Interviewer: The target is large ribosomal subunit protein uL10 from Verrucomicrobiota: MRPEKKYLVEEARNRLSASDFLFLVNFTGVTVSDVAAFRAALAAVGAQYHVIKNSILEIAAKELNLPDISSALAGPTGVISGGSDAAAVAKAVSEFFKTRENSEIKLGIFDEKVISKEEVIHLGSLPSLPEMRAKLLSLINTPASQLVRVVFMRVEKLEGGDAPAAEQA

The starting design is a 79-residue minibinder: SDPNMELLEDFLFRAEFGMFSKGDRRWLKRQLKRLLKSLEEEIERLKKNEEMDEEVRREFIEAHERYAKITRKIIKILQ

Folding the sequences together gives this model.
């Protein structure tokens, strides 16, 4: 392997192992100005964004025994890595790609598992663990006979006054 | 949009990806077992409730069964 290729693979391995999670994205059509904004948003949560050539990424991922990412190695690939809070990083990634047509989240890797684009978006929407724990205790302290009534009341509200009824939403 | 189901689905997602410490797993498993017991007891009460409209009773049982199913799934992952 040529020395410059060895260096690039070593650098890629360092990026892929910087945290217990990472995200791969297709950045087609993303402008230099957009990338600057994205890097700033990621920096706010301790993460970094790097463009890595697919051939280099494939070698580095295999050397680290990461799960099979071959489906994501079509088209240009950006790698988001770093940070301590995967949900916060996923939120920043999801918000950036939310309104874009030609670029998208490819997949994520969390603790040796591949997660889909939809699962990355879901991870970014999770409340904090303390908030989820408080909600669970509230749920448990609600009598089971009342849990379903809340669901039915909300269904009726959505049908009667949601998006189709703009004035009452 | 069922906020109780959304919460349970969020816990399932975290559980499937190992996003809990050992202490959190023990705590969560304990709370979910309490929830499951309450749901199962309510399903049995509903099955015996002959005063309730049959369609409403069936819908309530089905809704509680959906909660119980996902709760059992989370408990199994956390074992």
């Amino acid at each position: 392997m040529r020395p410059e290729k060895k260096y690039l693979v070593e650098e890629a391995r360092n990026r892929l192992s910087a945290s217990d999670f990472l995200f791969l994205v297709n950045f087609t059509g993303v402008t230099v100005s957009d990338v600057a904004a994205f890097r700033a948003a990621l920096a706010a949560v301790g993460a970094q964004y790097h463009v890595i050539k697919n051939s280099i990424l494939e070698i580095a991922a295999k050397e680290l025994n990461l799960p099979d990412i071959s489906s994501a190695l079509a088209g240009p690939t950006g790698v988001i890595s770093g940070g301590s809070d995967a949900a916060a990083v996923a939120k920043a990634v999801s918000e950036f790609f939310k309104t874009r047509e030609n670029s998208e989240i490819k997949l994520g890797i969390f603790d040796e598992k591949v997660i889909s684009k939809e699962e990355v978006i879901h991870l970014g929407s999770l409340p904090s663990l303390p908030e989820m724990r408080a909600k669970l205790l509230s749920l448990i302290n609600t009598p089971a006979s009342q849990l379903v009534r809340v669901v039915f009341m909300r269904v009726e509200k959505l049908e009667g006054g949601d998006a189709p009824a703009a004035e009452q939403a | 949009s069922d906020p109780n189901m959304e919460l349970l689905e969020d816990f399932l997602f975290r559980a499937e990806f190992g996003m809990f410490s050992k202490g959190d797993r023990r705590w969560l498993k304990r709370q979910l077992k309490r929830l499951l017991k309450s749901l199962e007891e309510e399903i049995e009460r509903l099955k015996k409730n002959e005063e309730m409209d049959e369609e409403v009773r069936r819908e309530f049982i089905e809704a509680h069964e959906r909660y119980a199913k996902i709760t059992r799934k989370i408990i199994k992952i956390l074992q």

Where do they meet?

Designer: The binder's three helices lie against a mostly helical, hydrophobic stretch of the target, including L123, L126, M132, L136, L139 and V148, with charged K113, E119 and R133 alongside. All structures and binding outcomes here are computed predictions, not measurements.

Interviewer: What do the binder substitutions N4Y, D10N, L32H and H64I do?

Designer: Together they are predicted to be advantageous, giving a new best design so far. The larger Y4 keeps target L139 and reaches L147, which may bury more hydrophobic surface. N10 and H32 keep their predecessors' partners, while I64 gives up a hydrogen bond to the backbone of target A144. No single substitution can take the credit.

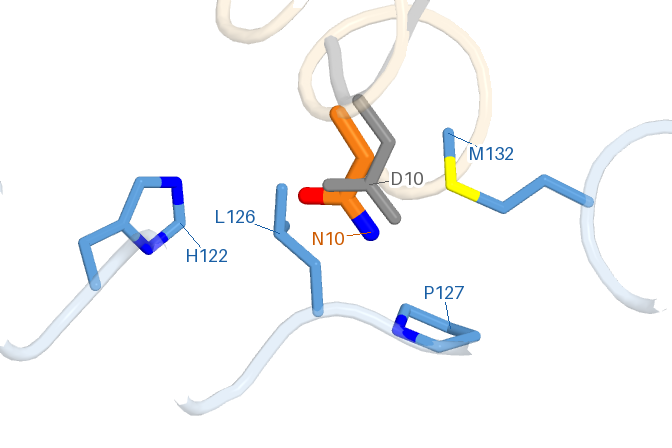
D10N beside target H122, L126, P127 and M132, with the old side chain gray, the new one orange and target residues blue. The close-ups each come from a single predicted structure, whose polar contacts are dashed; the text goes by what most predictions agree on, which may be fewer bonds.

Interviewer: What about adding F17K, W27M and V56E?

Designer: This is a better predicted binder, and all three carry forward. In helix 1, K17 trades a ring contact with target I115 for a salt bridge to E119, a plausible source of the gain. M27 keeps target R133 but loses L137, and E56 only grazes target F152.

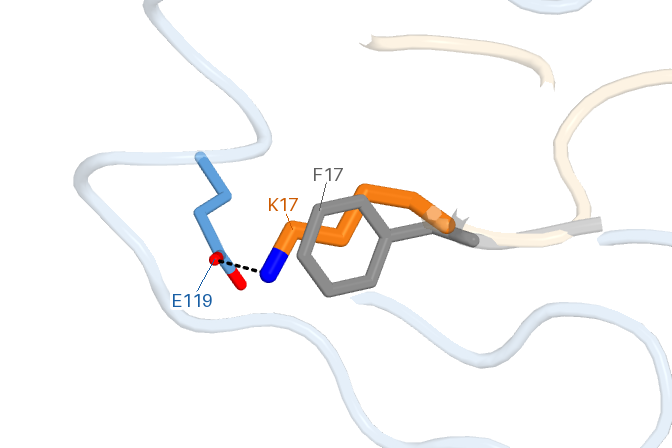
F17K beside target E119, with the old binder laid onto the new pose.

Interviewer: And D2N, Y4E, L7I and F60Y?

Designer: They are predicted to be tolerated, without a gain, so the best design so far stands. E4 and Y60 keep the same partners, and N2 makes only glancing contact. I7 exchanges target M132 and L136 for L139, perhaps one hydrophobic fit replacing another.

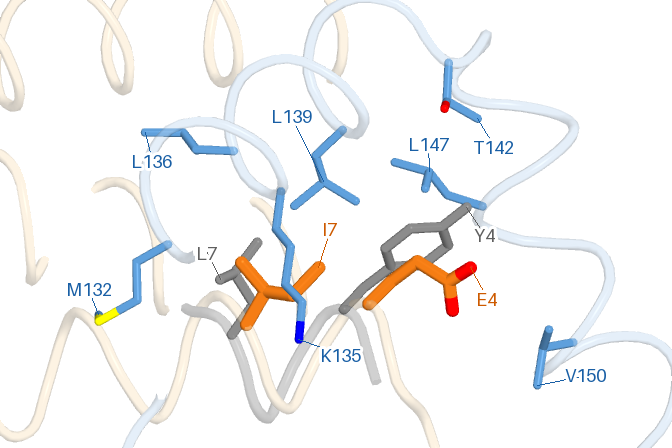
Y4E and L7I among target M132, K135, L136, L139 and L147.

Interviewer: How do Y4N, M27W and F60R fare?

Designer: Predicted binding is about unchanged, and they are not kept. N4 loses target L147, W27 regains target L137, and R60 holds target V148 while swapping F152 for V150. Positions 4 and 60 seem able to manage without aromatic rings.

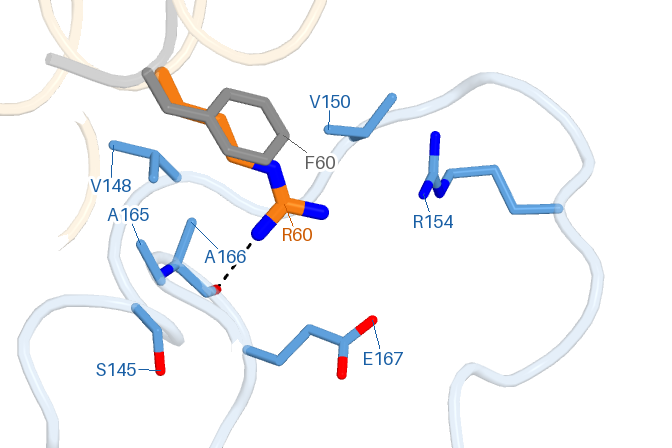
F60R near target V148 and V150.

Interviewer: What happens with F13Q, K17R, L35Q and F60N?

Designer: The variant is a far poorer predicted binder. F13 rests against target H122, L123 and L126, whereas Q13 just brushes H122. R17 loses the salt bridge, Q35 loses target L139, and N60 loses target F152. Polar amides probably cover these hydrophobic patches poorly.

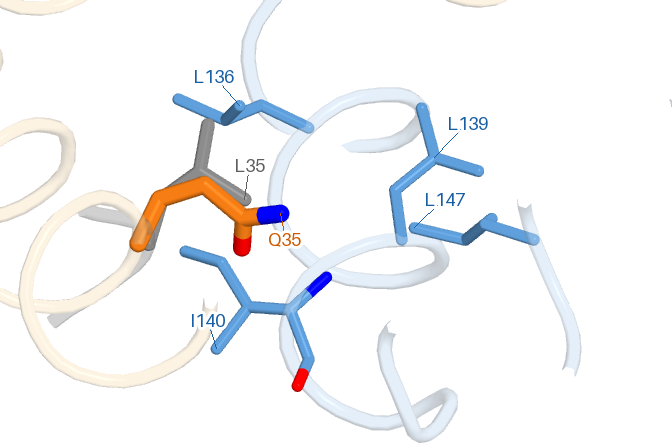
L35Q near target L136, L139 and I140.

Interviewer: And Y4F, R14G, E42Y and F60Y?

Designer: That set is predicted to be damaging. Glycine removes R14's packing against target L123, L126 and M132, and may also loosen helix 1. F4 keeps its partners, Y42 moves from target A144 and S145 to V148, and Y60 retains only target F152.

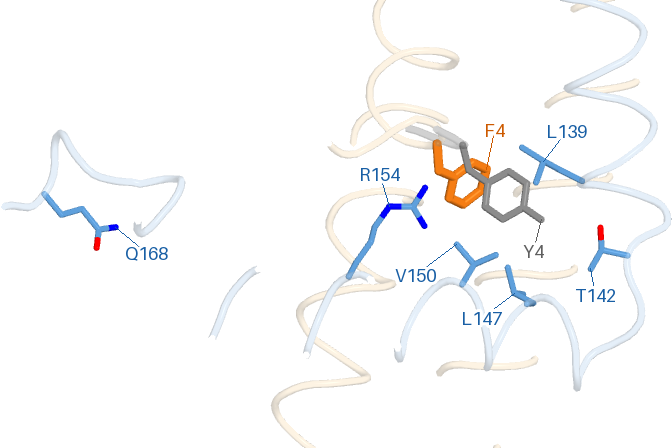
Y4F beside target L139 and L147.

Interviewer: What about Y4N, G18N and H32L?

Designer: They give a poorer predicted binder. N4 loses target L147, as it does in a tolerated variant, and L32 still meets target L136. N18 loses glycine's faint contact with target F110 and D111. The binder's loop may need glycine's backbone freedom, though the contacts don't settle it.

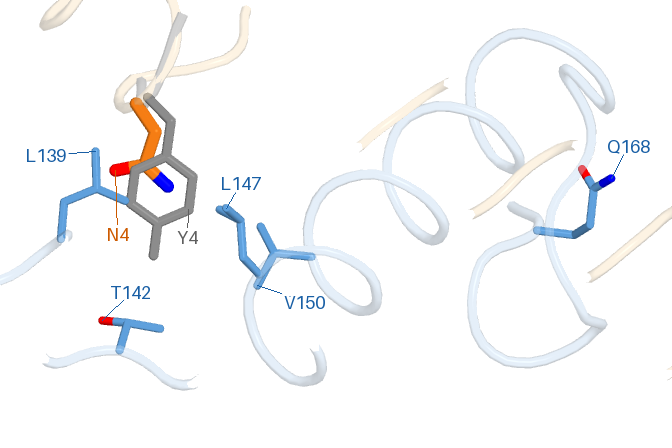
Y4N beside target L139 and L147.

Interviewer: How about F11K, G18A and F20L?

Designer: These are predicted to be severely damaging. No reliable bound arrangement emerges, so the new contacts are unknown. In the best design so far, F11 covers target M132 and L136, and F20 covers target L129. Burying a charged lysine against methionine and leucine would probably be costly.

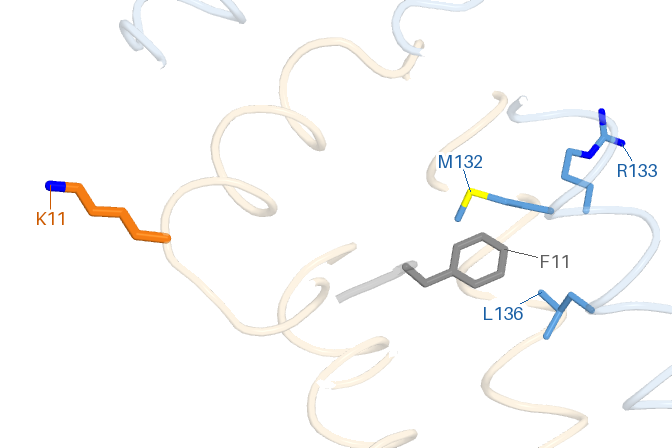
F11K near target M132 and L136, with the variant laid onto the earlier pose.

Interviewer: And D2Q, Y4L, F11M and H32V?

Designer: The result is a poorer predicted binder. M11 still reaches target M132 and L136, but L4 loses target L147 and V32 scarcely meets target L136. Q2 stays off the interface. Binder L35 also leaves target L139 and I140, suggesting looser packing overall.

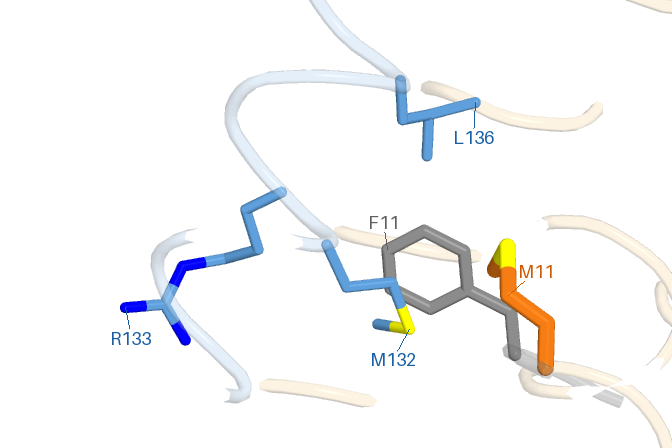
F11M beside target M132, R133 and L136.

Interviewer: What comes of D2L, F11L, E16G and F60M?

Designer: A much poorer predicted binder, which cannot be placed confidently on the target. Two rings disappear, F11 from target M132 and L136, and F60 from target V148 and F152. E16's backbone hydrogen-bonds to target K113, and glycine might unsettle that end of helix 1.

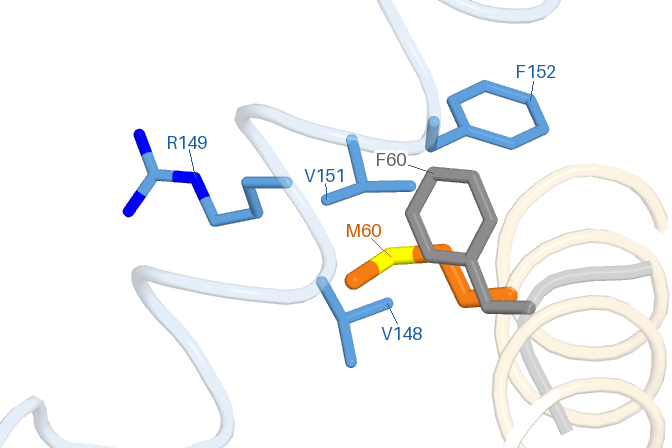
F60M near target V148 and F152.

Interviewer: What about Y4Q, E16M and F20N?

Designer: The combination is predicted to be very damaging, again with no dependable pose. Asparagine is probably a poor replacement for F20 against target L129. Position 4 accepts polar residues in other variants, and E16's backbone contact doesn't explain why its side chain would matter.

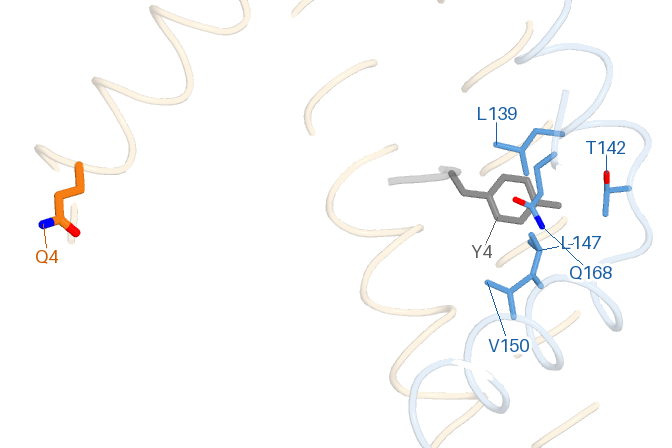
Y4Q near target L139 and L147, with the variant laid onto the earlier pose.

Interviewer: And P3L, L7S and K17Y?

Designer: This variant is a far poorer predicted binder. L7 nestles among target M132, K135 and L136, whereas small, polar S7 only skims K135, as does binder L3. Y17 still touches target E119 but cannot form a salt bridge. Either loss could contribute.

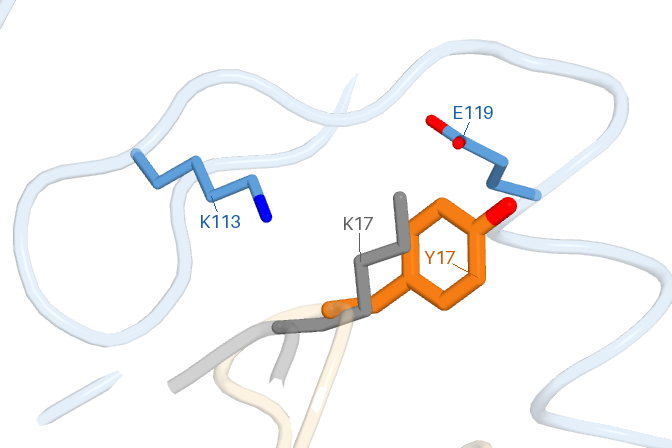
K17Y beside target K113 and E119.

Interviewer: How do L7S, F13M, G18Y and D24N turn out?

Designer: They are predicted to be heavily damaging, and the binder's placement is uncertain. L7 and F13 normally supply much of helix 1's packing, G18 sits in the adjoining loop, and D24 touches target L129. Disturbing the helix and loop together may be too much.

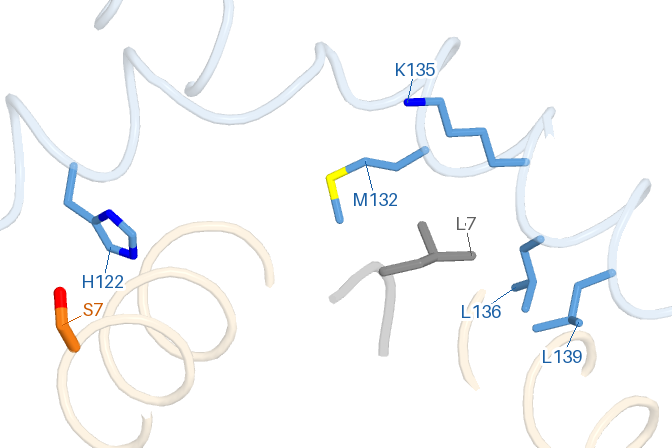
L7S near target M132, K135 and L136, with the variant laid onto the earlier pose.

Interviewer: What about Y4M, N10S and E16L?

Designer: Predicted binding is much poorer, with no trustworthy pose. The original residues meet target L139, L147, L126 and K113. Every variant replacing E16 fares this way, but always alongside other substitutions, so the cause remains open.

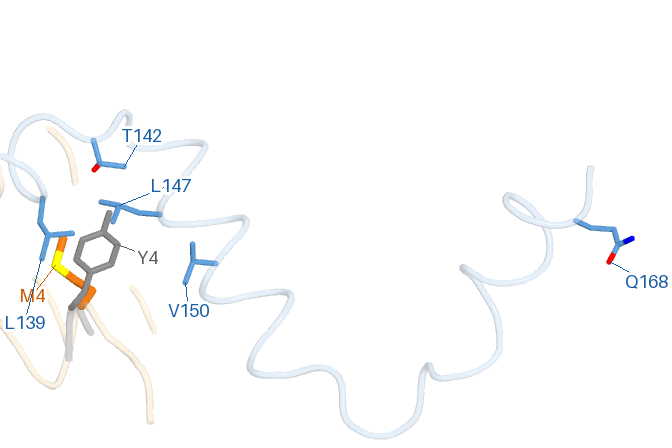
Y4M near target L139 and L147.

Interviewer: And R14T, L28T and Q31R?

Designer: These are predicted to be strongly damaging. The short T14 hardly reaches target L126 and M132, and T28 loses leucine's light contacts. R31 touches target L136 and L137 but brings a positive charge near target R133, which probably repels it.

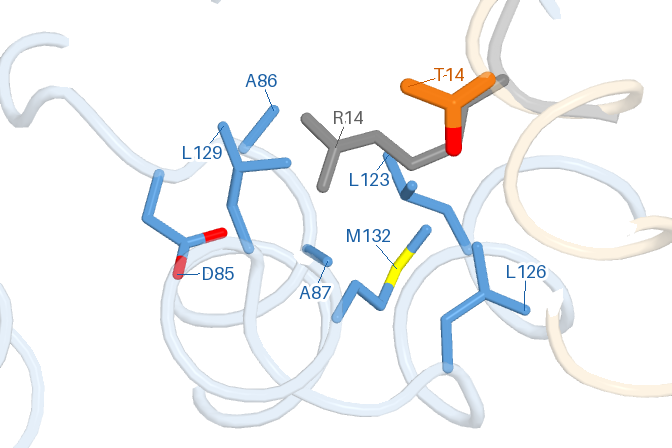
R14T among target L123, L126, L129 and M132.

Interviewer: What do S21K, D24Y and Y67L do?

Designer: They are predicted to be advantageous, and all three are kept. K21, in the loop, forms a salt bridge with target D20. Y24 retains target L129 and adds both packing and a hydrogen bond with R133. In helix 3, L67 meets target V151, where tyrosine has no steady contact. Any of these could help.

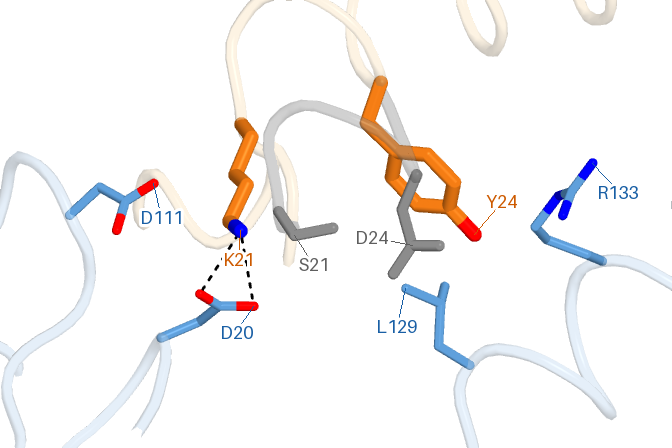
D24Y and S21K near target D20, L129 and R133.

Interviewer: Which design is best overall?

Designer: That one, a far better predicted binder than the start, with a confidently modelled interface. It carries N4Y, D10N, F17K, S21K, D24Y, W27M, L32H, V56E, H64I and Y67L: SDPYMELLENFLFRAEKGMFKKGYRRMLKRQHKRLLKSLEEEIERLKKNEEMDEEERREFIEAIERLAKITRKIIKILQ

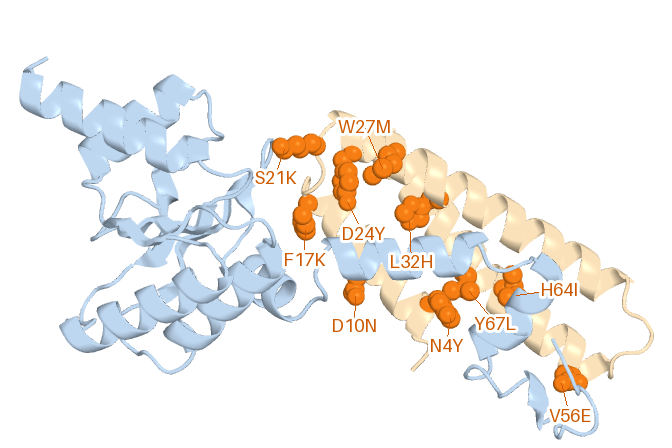
The final complex, with the target pale blue, the binder pale orange and side chains that differ from the start as orange spheres.

Interviewer: So what does this target want from a binder?

Designer: Since the substitutions come in groups, each preference is an inference. The predictions favor a hydrophobic face: leucine or isoleucine at binder position 7, F11 on target M132 and L136, F13 on target L123 and L126, F20 on target L129, and L35 on target L139. They also favor keeping the binder's long R14, along with E16, G18 and H32.

Around that face, they favor complementary partners: lysines at 17 and 21 for target E119 and D20, tyrosine at 24 for target R133, and leucine at 67 for target V151. Binder positions 4 and 60 are more forgiving. The things to avoid appear to be small or polar replacements on the hydrophobic face, larger residues at binder position 18, and positive charge beside target R133.